# Shaping a minibinder for an enterococcal flavodoxin family protein

A lone tryptophan sits among the helices, strands and loops of the binding site on this target, a flavodoxin family protein from an unclassified Enterococcus. The binder is a helical protein of 93 residues. All structures and outcomes here are computed, not measured.

Target sequence: MPIVVYFSHRGEHLINGKIQSIQVGNTETVAYKISRQLECPCVEIVPVTAYPQKYTELLVKIEAEKKLNDLNDRGAIYPLEKDIASAYSIFLGYPNWLGTLPKPIVSFLQETDLANKLIYPFCTHEGSGFGRSLLDLKILAPASTIKTGLPIRGSRVLRSDKAIENWLIQFYESNNRQEDLKHAKTNSWT

Starting binder: GKKERILELFLELKKAVVKEFPDKEMIKDFEDQYKVLKYMEVEDLQEPIDAFEEDVLAYAEYKLGKLGDFKTLKKVQKIVKEYAEKFKAIFNE

Here is the predicted structure of the unmutated complex.
Amino acid sequence: MPIVVYFSHRGEHLINGKIQSIQVGNTETVAYKISRQLECPCVEIVPVTAYPQKYTELLVKIEAEKKLNDLNDRGAIYPLEKDIASAYSIFLGYPNWLGTLPKPIVSFLQETDLANKLIYPFCTHEGSGFGRSLLDLKILAPASTIKTGLPIRGSRVLRSDKAIENWLIQFYESNNRQEDLKHAKTNSWT
Amino acid sequence: GKKERILELFLELKKAVVKEFPDKEMIKDFEDQYKVLKYMEVEDLQEPIDAFEEDVLAYAEYKLGKLGDFKTLKKVQKIVKEYAEKFKAIFNE
Repeated sequence: MPIVVYFSHRGEHLINGKIQSIQVGNTETVAYKISRQLECPCVEIVPVTAYPQKYTELLVKIEAEKKLNDLNDRGAIYPLEKDIASAYSIFLGYPNWLGTLPKPIVSFLQETDLANKLIYPFCTHEGSGFGRSLLDLKILAPASTIKTGLPIRGSRVLRSDKAIENWLIQFYESNNRQEDLKHAKTNSWT
Repeated sequence: GKKERILELFLELKKAVVKEFPDKEMIKDFEDQYKVLKYMEVEDLQEPIDAFEEDVLAYAEYKLGKLGDFKTLKKVQKIVKEYAEKFKAIFNE
């Protein structure tokens, strides 16, 4: 019913002013935490052209992408490994790159029918939150409803479980009646 | 307590921004954000509030910029900056 869809970068990141290499992306970690709490599928958006591992090269690449008038210039992505057409709630995750949506997210939004879906955005960042990206989501997915997002600093990702749990209350409140009916059907087996 | 002071300050920010820029979508965004903040622990409030202030600025820049209403935009920017300092003071207590 819900599904987590995310783009994440592995390798070097700027965390608390220091370059640190990570094996699991910050956004990827948050996506897994959300997926576990919701007990729902999780699917990665994978760019055809991988981003650089080194921070300085990554920064050059994402700065160049920003200069190309971001919303009309996208990178190719592989087809998603899981079908999302039947999901009505999409938890959409990405790093905040220079205050905008990463190109893989722009490509996903332009290539996917998101009409009438609920989008719960989450992002990882080092101080600017979502920046312009929530506005860009509304522009690129005008027939979707954008719910209240959750920003998480990269340095706090490992300690984000409680914040995620509390953020998800908005989702449970909107779907509480449907979840109650699902549990009632399961209990009828007894 | 500290959480209630922070939440009261958030509602003051909403009133101040809406007074200058009474946009229906902005009002809804404030209301929805407030509901989520109420569920959070006090130590988890700073990050969402800082991010929401940037969202308010980005949205105001988009809407008011399209209208050419730069006087209102500057007023909203000043309000958000002022309240960001007030929030920072409470978070640092």

Each step mutates the parent, the best design so far. Its mutations carry forward only if the variant beats that parent. Mutated positions always belong to the binder.

## Step 1: A58M

Ala58, in helix 3, grazes the target's Arg132 and Leu135. If the parent acquires A58M, which way does binding move?

Prediction: Sharply downward, most likely. The variant has no reliable pose, perhaps because methionine is too long for this space.

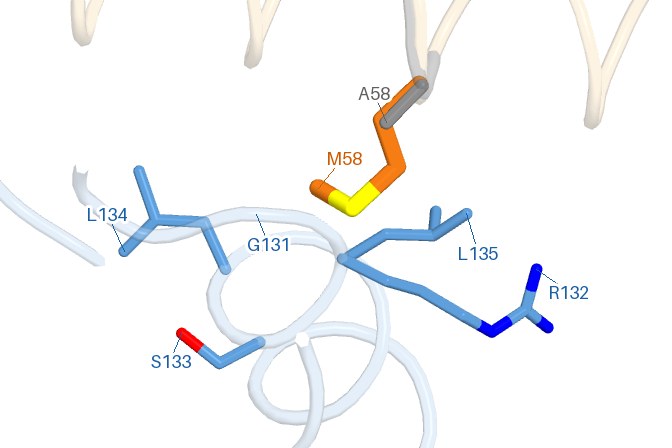
A58M overlaid on the parent's pose near Arg132 and Leu135, with the old side chain gray, the new one orange and target residues blue. These views use one predicted model apiece and draw its polar contacts as dashes; the discussion ignores those that don't recur across predictions.

## Step 2: D55Y

Asp55, in helix 3, rests against the target's Leu134. Could D55Y weaken the interaction?

Prediction: Unlikely; it should strengthen it greatly. Tyr55 keeps the Leu134 contact and adds a hydrogen bond to the target's Lys138, while binder Asp44 now meets target Ala163. An aromatic ring probably suits the leucine better than a charge does, and carries a hydroxyl within reach of the lysine. This variant becomes the parent.

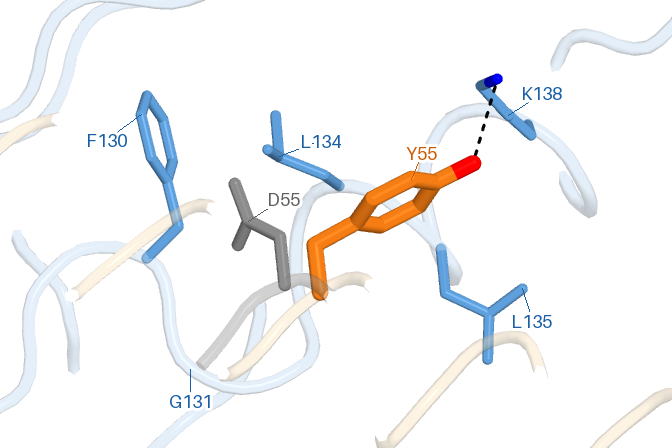
D55Y beside the target's Leu134, Leu135 and Lys138.

## Step 3: Q33M

Gln33, in helix 2, only brushes the target's Thr148. True or false: the Q33M variant would outperform the parent.

Prediction: False, it would fall far short. No dependable complex emerges, and so faint an original contact does not explain why.

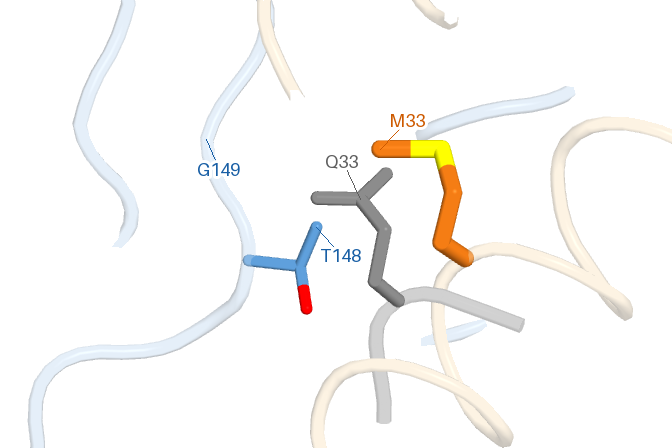
Q33M near the target's Thr148 and Gly149.

## Step 4: P48R

Pro48, in helix 3, lightly touches the target's Pro151. Is P48R a good or bad idea for binding?

Prediction: Bad idea; modelled binding drops steeply and the placement becomes uncertain. A long, charged arginine may fit poorly against this nonpolar patch, or proline may help shape the helix.

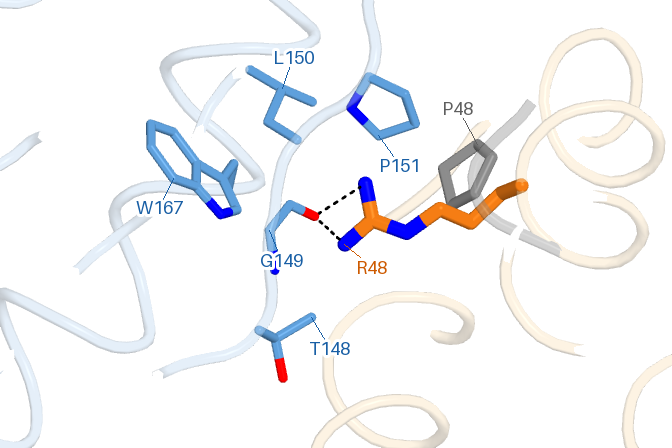
P48R with the target's Leu150, Pro151 and Trp167.

## Step 5: D29N, Y39H and E43S

In helix 2, Asp29 forms a salt bridge with the target's Lys138, and Tyr39 lies against Asn166, Ile169 and Glu173, hydrogen bonding to Asn166 and Glu173. Glu43, in helix 3, skims Arg156. With all three mutations, where does binding go?

Prediction: Far downward, most likely, with no credible pose. Losing the salt bridge or tyrosine's reach could each be responsible.

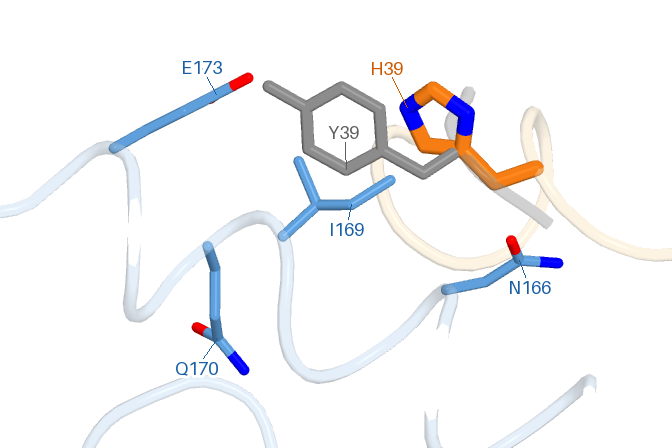
Y39H facing the target's Asn166, Ile169 and Glu173.

## Step 6: A51W

Ala51, in helix 3, sits against the target's Pro151. Could A51W weaken the interaction?

Prediction: Yes, it likely weakens it severely. The binder finds no convincing position. Alanine probably allows a close approach that tryptophan's double ring blocks.

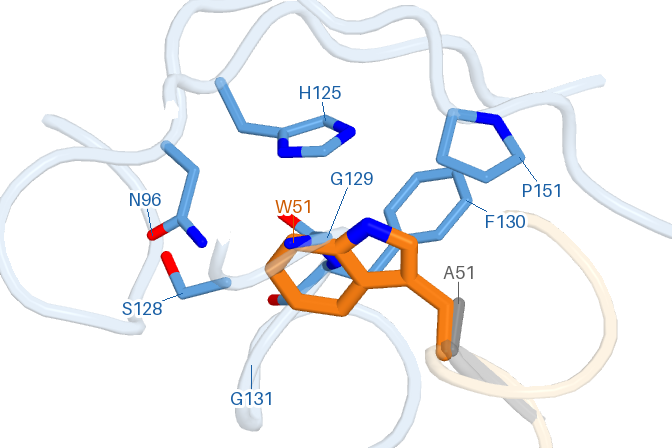
A51W overlaid on the parent's pose near the target's His125, Phe130 and Pro151.

## Step 7: M40F and E47F

Met40, in the loop between helices 2 and 3, contacts the target's Ala163. Glu47, in helix 3, touches Ile152, hydrogen bonds to His125 and the Arg153 backbone, and pairs with Arg153's charge. True or false: this double mutant would beat the parent.

Prediction: False, it would trail badly, lacking a reliable pose. Phenylalanine cannot replace Glu47's polar bonds, making E47F the likelier culprit, though neither mutation is tested alone.

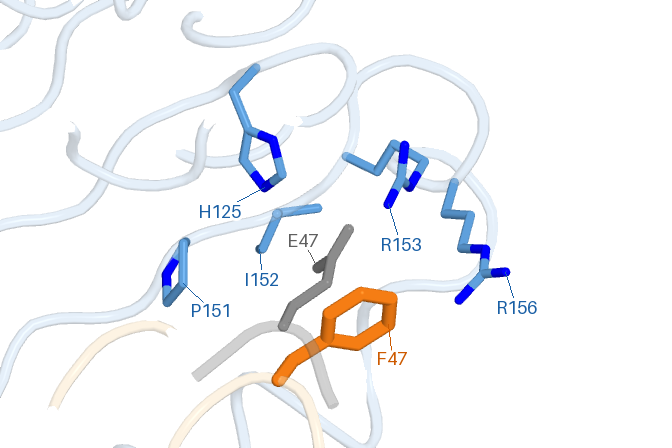
E47F among the target's His125, Ile152, Arg153 and Arg156.

## Step 8: E25D and E43Q

Glu25, in helix 2, forms a salt bridge with the target's Lys138, while Glu43 barely reaches Arg156. Are these mutations a good or bad idea?

Prediction: Bad idea; expected binding plunges and the pose is in doubt. The shorter aspartate may miss the lysine, or neutralizing Glu43 may cost attraction to the arginine.

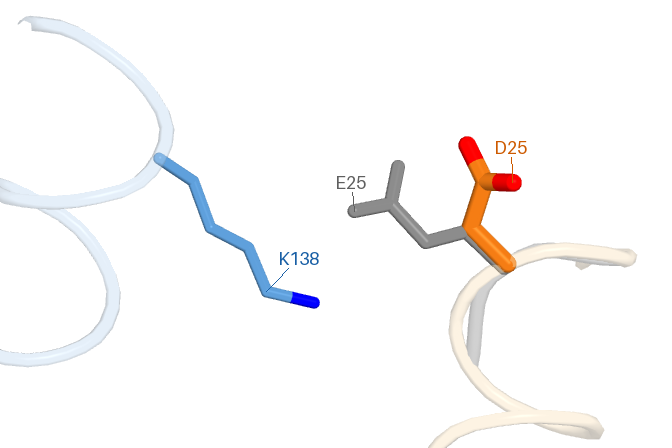
E25D overlaid on the parent's pose beside the target's Lys138.

## Step 9: D32I and E54Q

Asp32, in helix 2, grazes the target's Thr148. Glu54, in helix 3, hydrogen bonds to the backbone of Gly131. If both mutate, which way does binding move?

Prediction: Steeply downward, most likely, with no trustworthy complex. Glutamine can still hydrogen bond and Asp32 hardly touches the target, so the contacts give no clear explanation.

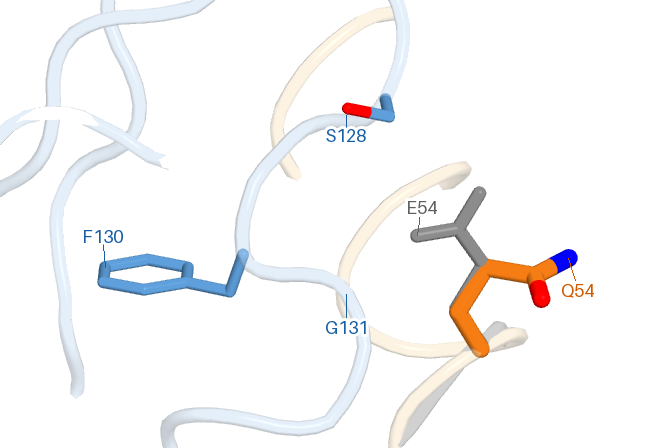
E54Q overlaid on the parent's pose near the target's Ser128, Phe130 and Gly131.

## Step 10: Y55F

Tyr55 leans on the target's Leu134 and hydrogen bonds to Lys138. Could Y55F weaken the interaction?

Prediction: Yes, probably by a wide margin, leaving no secure pose. Only the hydroxyl is removed, which suggests that a ring here needs its polar link to Lys138.

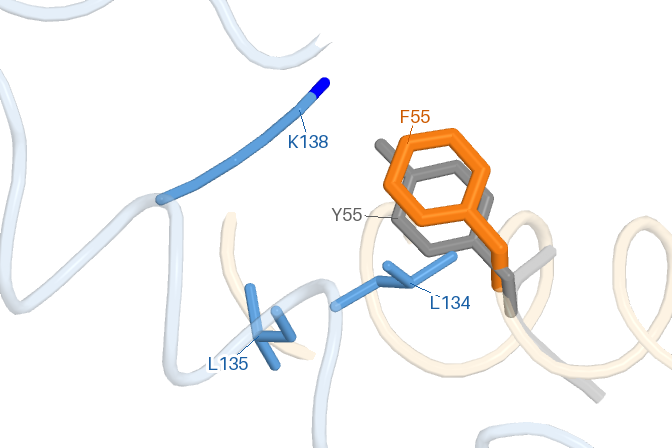
Y55F with the target's Leu134, Leu135 and Lys138.

## Step 11: E25Q, Q33M and E54G

Glu25 pairs with the target's Lys138, Gln33 brushes Thr148, and Glu54 bonds to the Gly131 backbone. True or false: this triple mutant would outperform the parent.

Prediction: False, it would do much worse, with its placement unresolved. Q33M is already damaging alone and E25Q removes a salt bridge, so this says little about E54G.

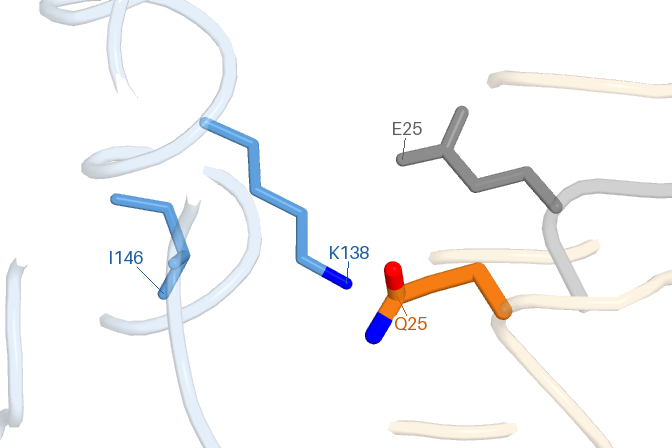
E25Q near the target's Lys138 and Ile146.

## Step 12: M40F, A58V and Q77E

Met40 contacts the target's Ala163, and Ala58 now rests on Arg132. Gln77, in helix 4, makes no lasting target contact. Is this trio a good or bad idea?

Prediction: Good idea; modelled affinity rises. Phe40 nestles against the target's Leu150, Asn166 and Trp167, Val58 reaches both Arg132 and Leu135, and Glu77 stays off the interface. Broader nonpolar packing probably helps, with compact valine fitting where methionine does not, but no mutation can claim sole credit. Phe40's presence here also points to E47F as the trouble in step 7. All three enter the new parent.

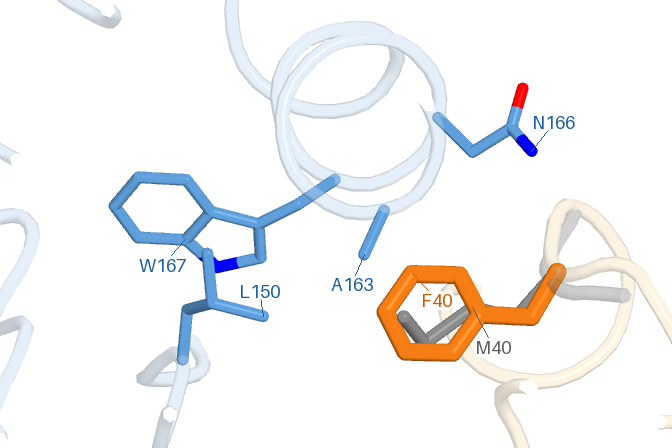
M40F among the target's Leu150, Ala163, Asn166 and Trp167.

## Step 13: Q33E, Y39A and A51I

Gln33 skims the target's Thr148 and Ala51 meets Pro151. Tyr39 lies along Asn166 and Ile169, with hydrogen bonds to Asn166 and Glu173. Where do these three mutations send binding?

Prediction: Far downward, most likely, without a believable pose. Alanine strips away Tyr39's ring and hydroxyl, and isoleucine may crowd Pro151. Their effects cannot be separated from Q33E's.

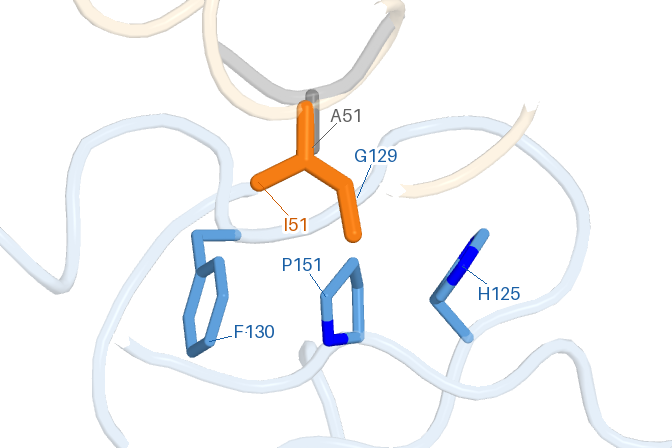
A51I overlaid on the parent's pose near the target's His125, Phe130 and Pro151.

## Step 14: D32F and F40V

Asp32 barely meets the target's Thr148, while Phe40 covers Leu150, Asn166 and Trp167. Could this pair of mutations weaken the interaction?

Prediction: Yes, likely a great deal; no firm pose remains. Valine may be too small to span that patch. Alternatively, position 32 may dislike bulky nonpolar residues, which would also fit step 9.

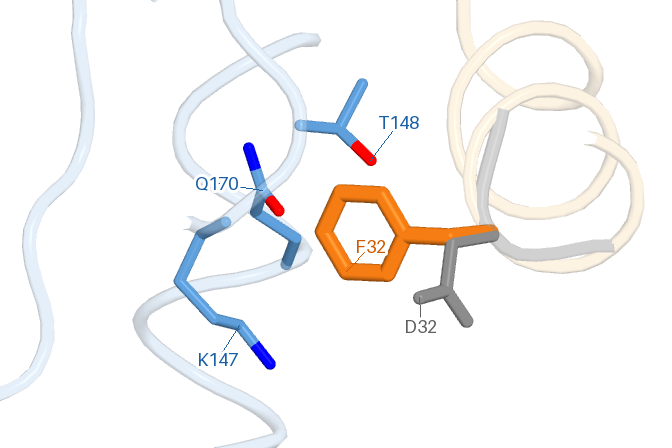
D32F overlaid on the parent's pose near the target's Lys147, Thr148 and Gln170.

## Step 15: E25R, V36I and E47R

Glu25 pairs with the target's Lys138, and Val36, in helix 2, touches Thr148 and Gln170. Glu47 lies against Pro151 and Ile152, hydrogen bonds to His125 and the Arg153 backbone, and forms a salt bridge with Arg156. True or false: this variant would beat the parent.

Prediction: False, it would lag far behind, with no reliable placement. Both charge reversals face positive target residues, so repulsion is plausible. The effect of V36I stays unknown.

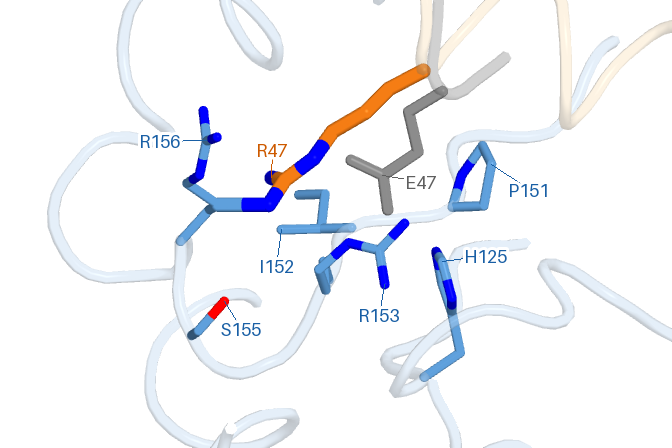
E47R beside the target's His125, Arg153 and Arg156.

## Step 16: G1S and E54G

Gly1, at the binder's N-terminus, has no stable target contact. Glu54 now only grazes the target's Ser128, Gly129 and Gly131. Are G1S and E54G a good or bad idea?

Prediction: Good idea; computed affinity rises. Neither new residue holds a contact, but binder Pro48 now settles against target Pro151. Removing the glutamate may let helix 3 seat better, although the contacts do not settle this and G1S could contribute. Both mutations are kept.

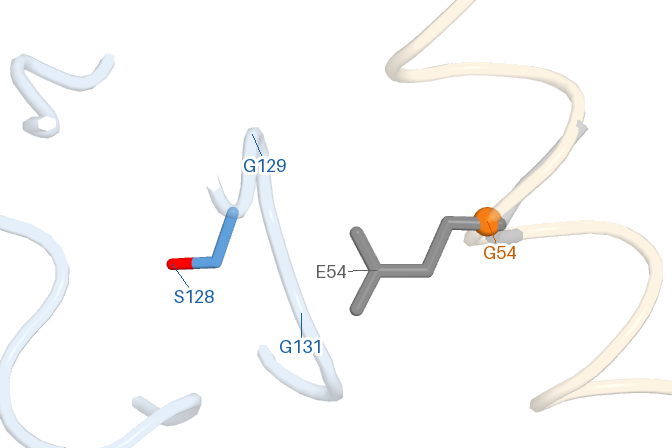
E54G near the target's Ser128, Gly129 and Gly131.

## What this target wants

The best design comes from step 16 and carries G1S, M40F, E54G, D55Y, A58V and Q77E. It is predicted to bind far better than the start, with a confidently modelled interface.

Final binder: SKKERILELFLELKKAVVKEFPDKEMIKDFEDQYKVLKYFEVEDLQEPIDAFEGYVLVYAEYKLGKLGDFKTLKKVEKIVKEYAEKFKAIFNE

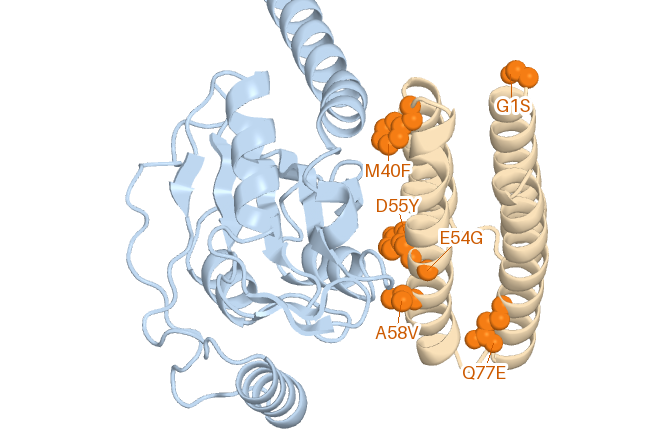
The final complex, with the target pale blue, the binder pale orange and side chains that differ from the start as orange spheres.

The predictions favor acidic binder residues opposite the target's positive charges: Glu25 and Asp29 at Lys138, and Asp44 and Glu47 at Arg156, with Glu47 also bonding to His125 and the backbone of Ile152 and Arg153. They favor tyrosine where packing and hydrogen bonding combine, at position 55 against Leu134 and Lys138, and at position 39 against Asn166, Ile169 and Glu173. Tyr55 has the clearest support from single mutations.

The preferred nonpolar contacts place binder Phe40 and Val36 around the target's Trp167, Val58 and Tyr62 on Leu135, and compact Pro48 and Ala51 on Pro151. Position 54 appears to need no side chain.

The predictions argue against long or bulky residues at binder positions 48, 51 and 58, methionine at 33 and phenylalanine at 55. Less certainly, since these mutations come only in combinations, they discourage replacing the acids at 25, 29, 32, 43 and 47 or shrinking the aromatic residues at 39 and 40.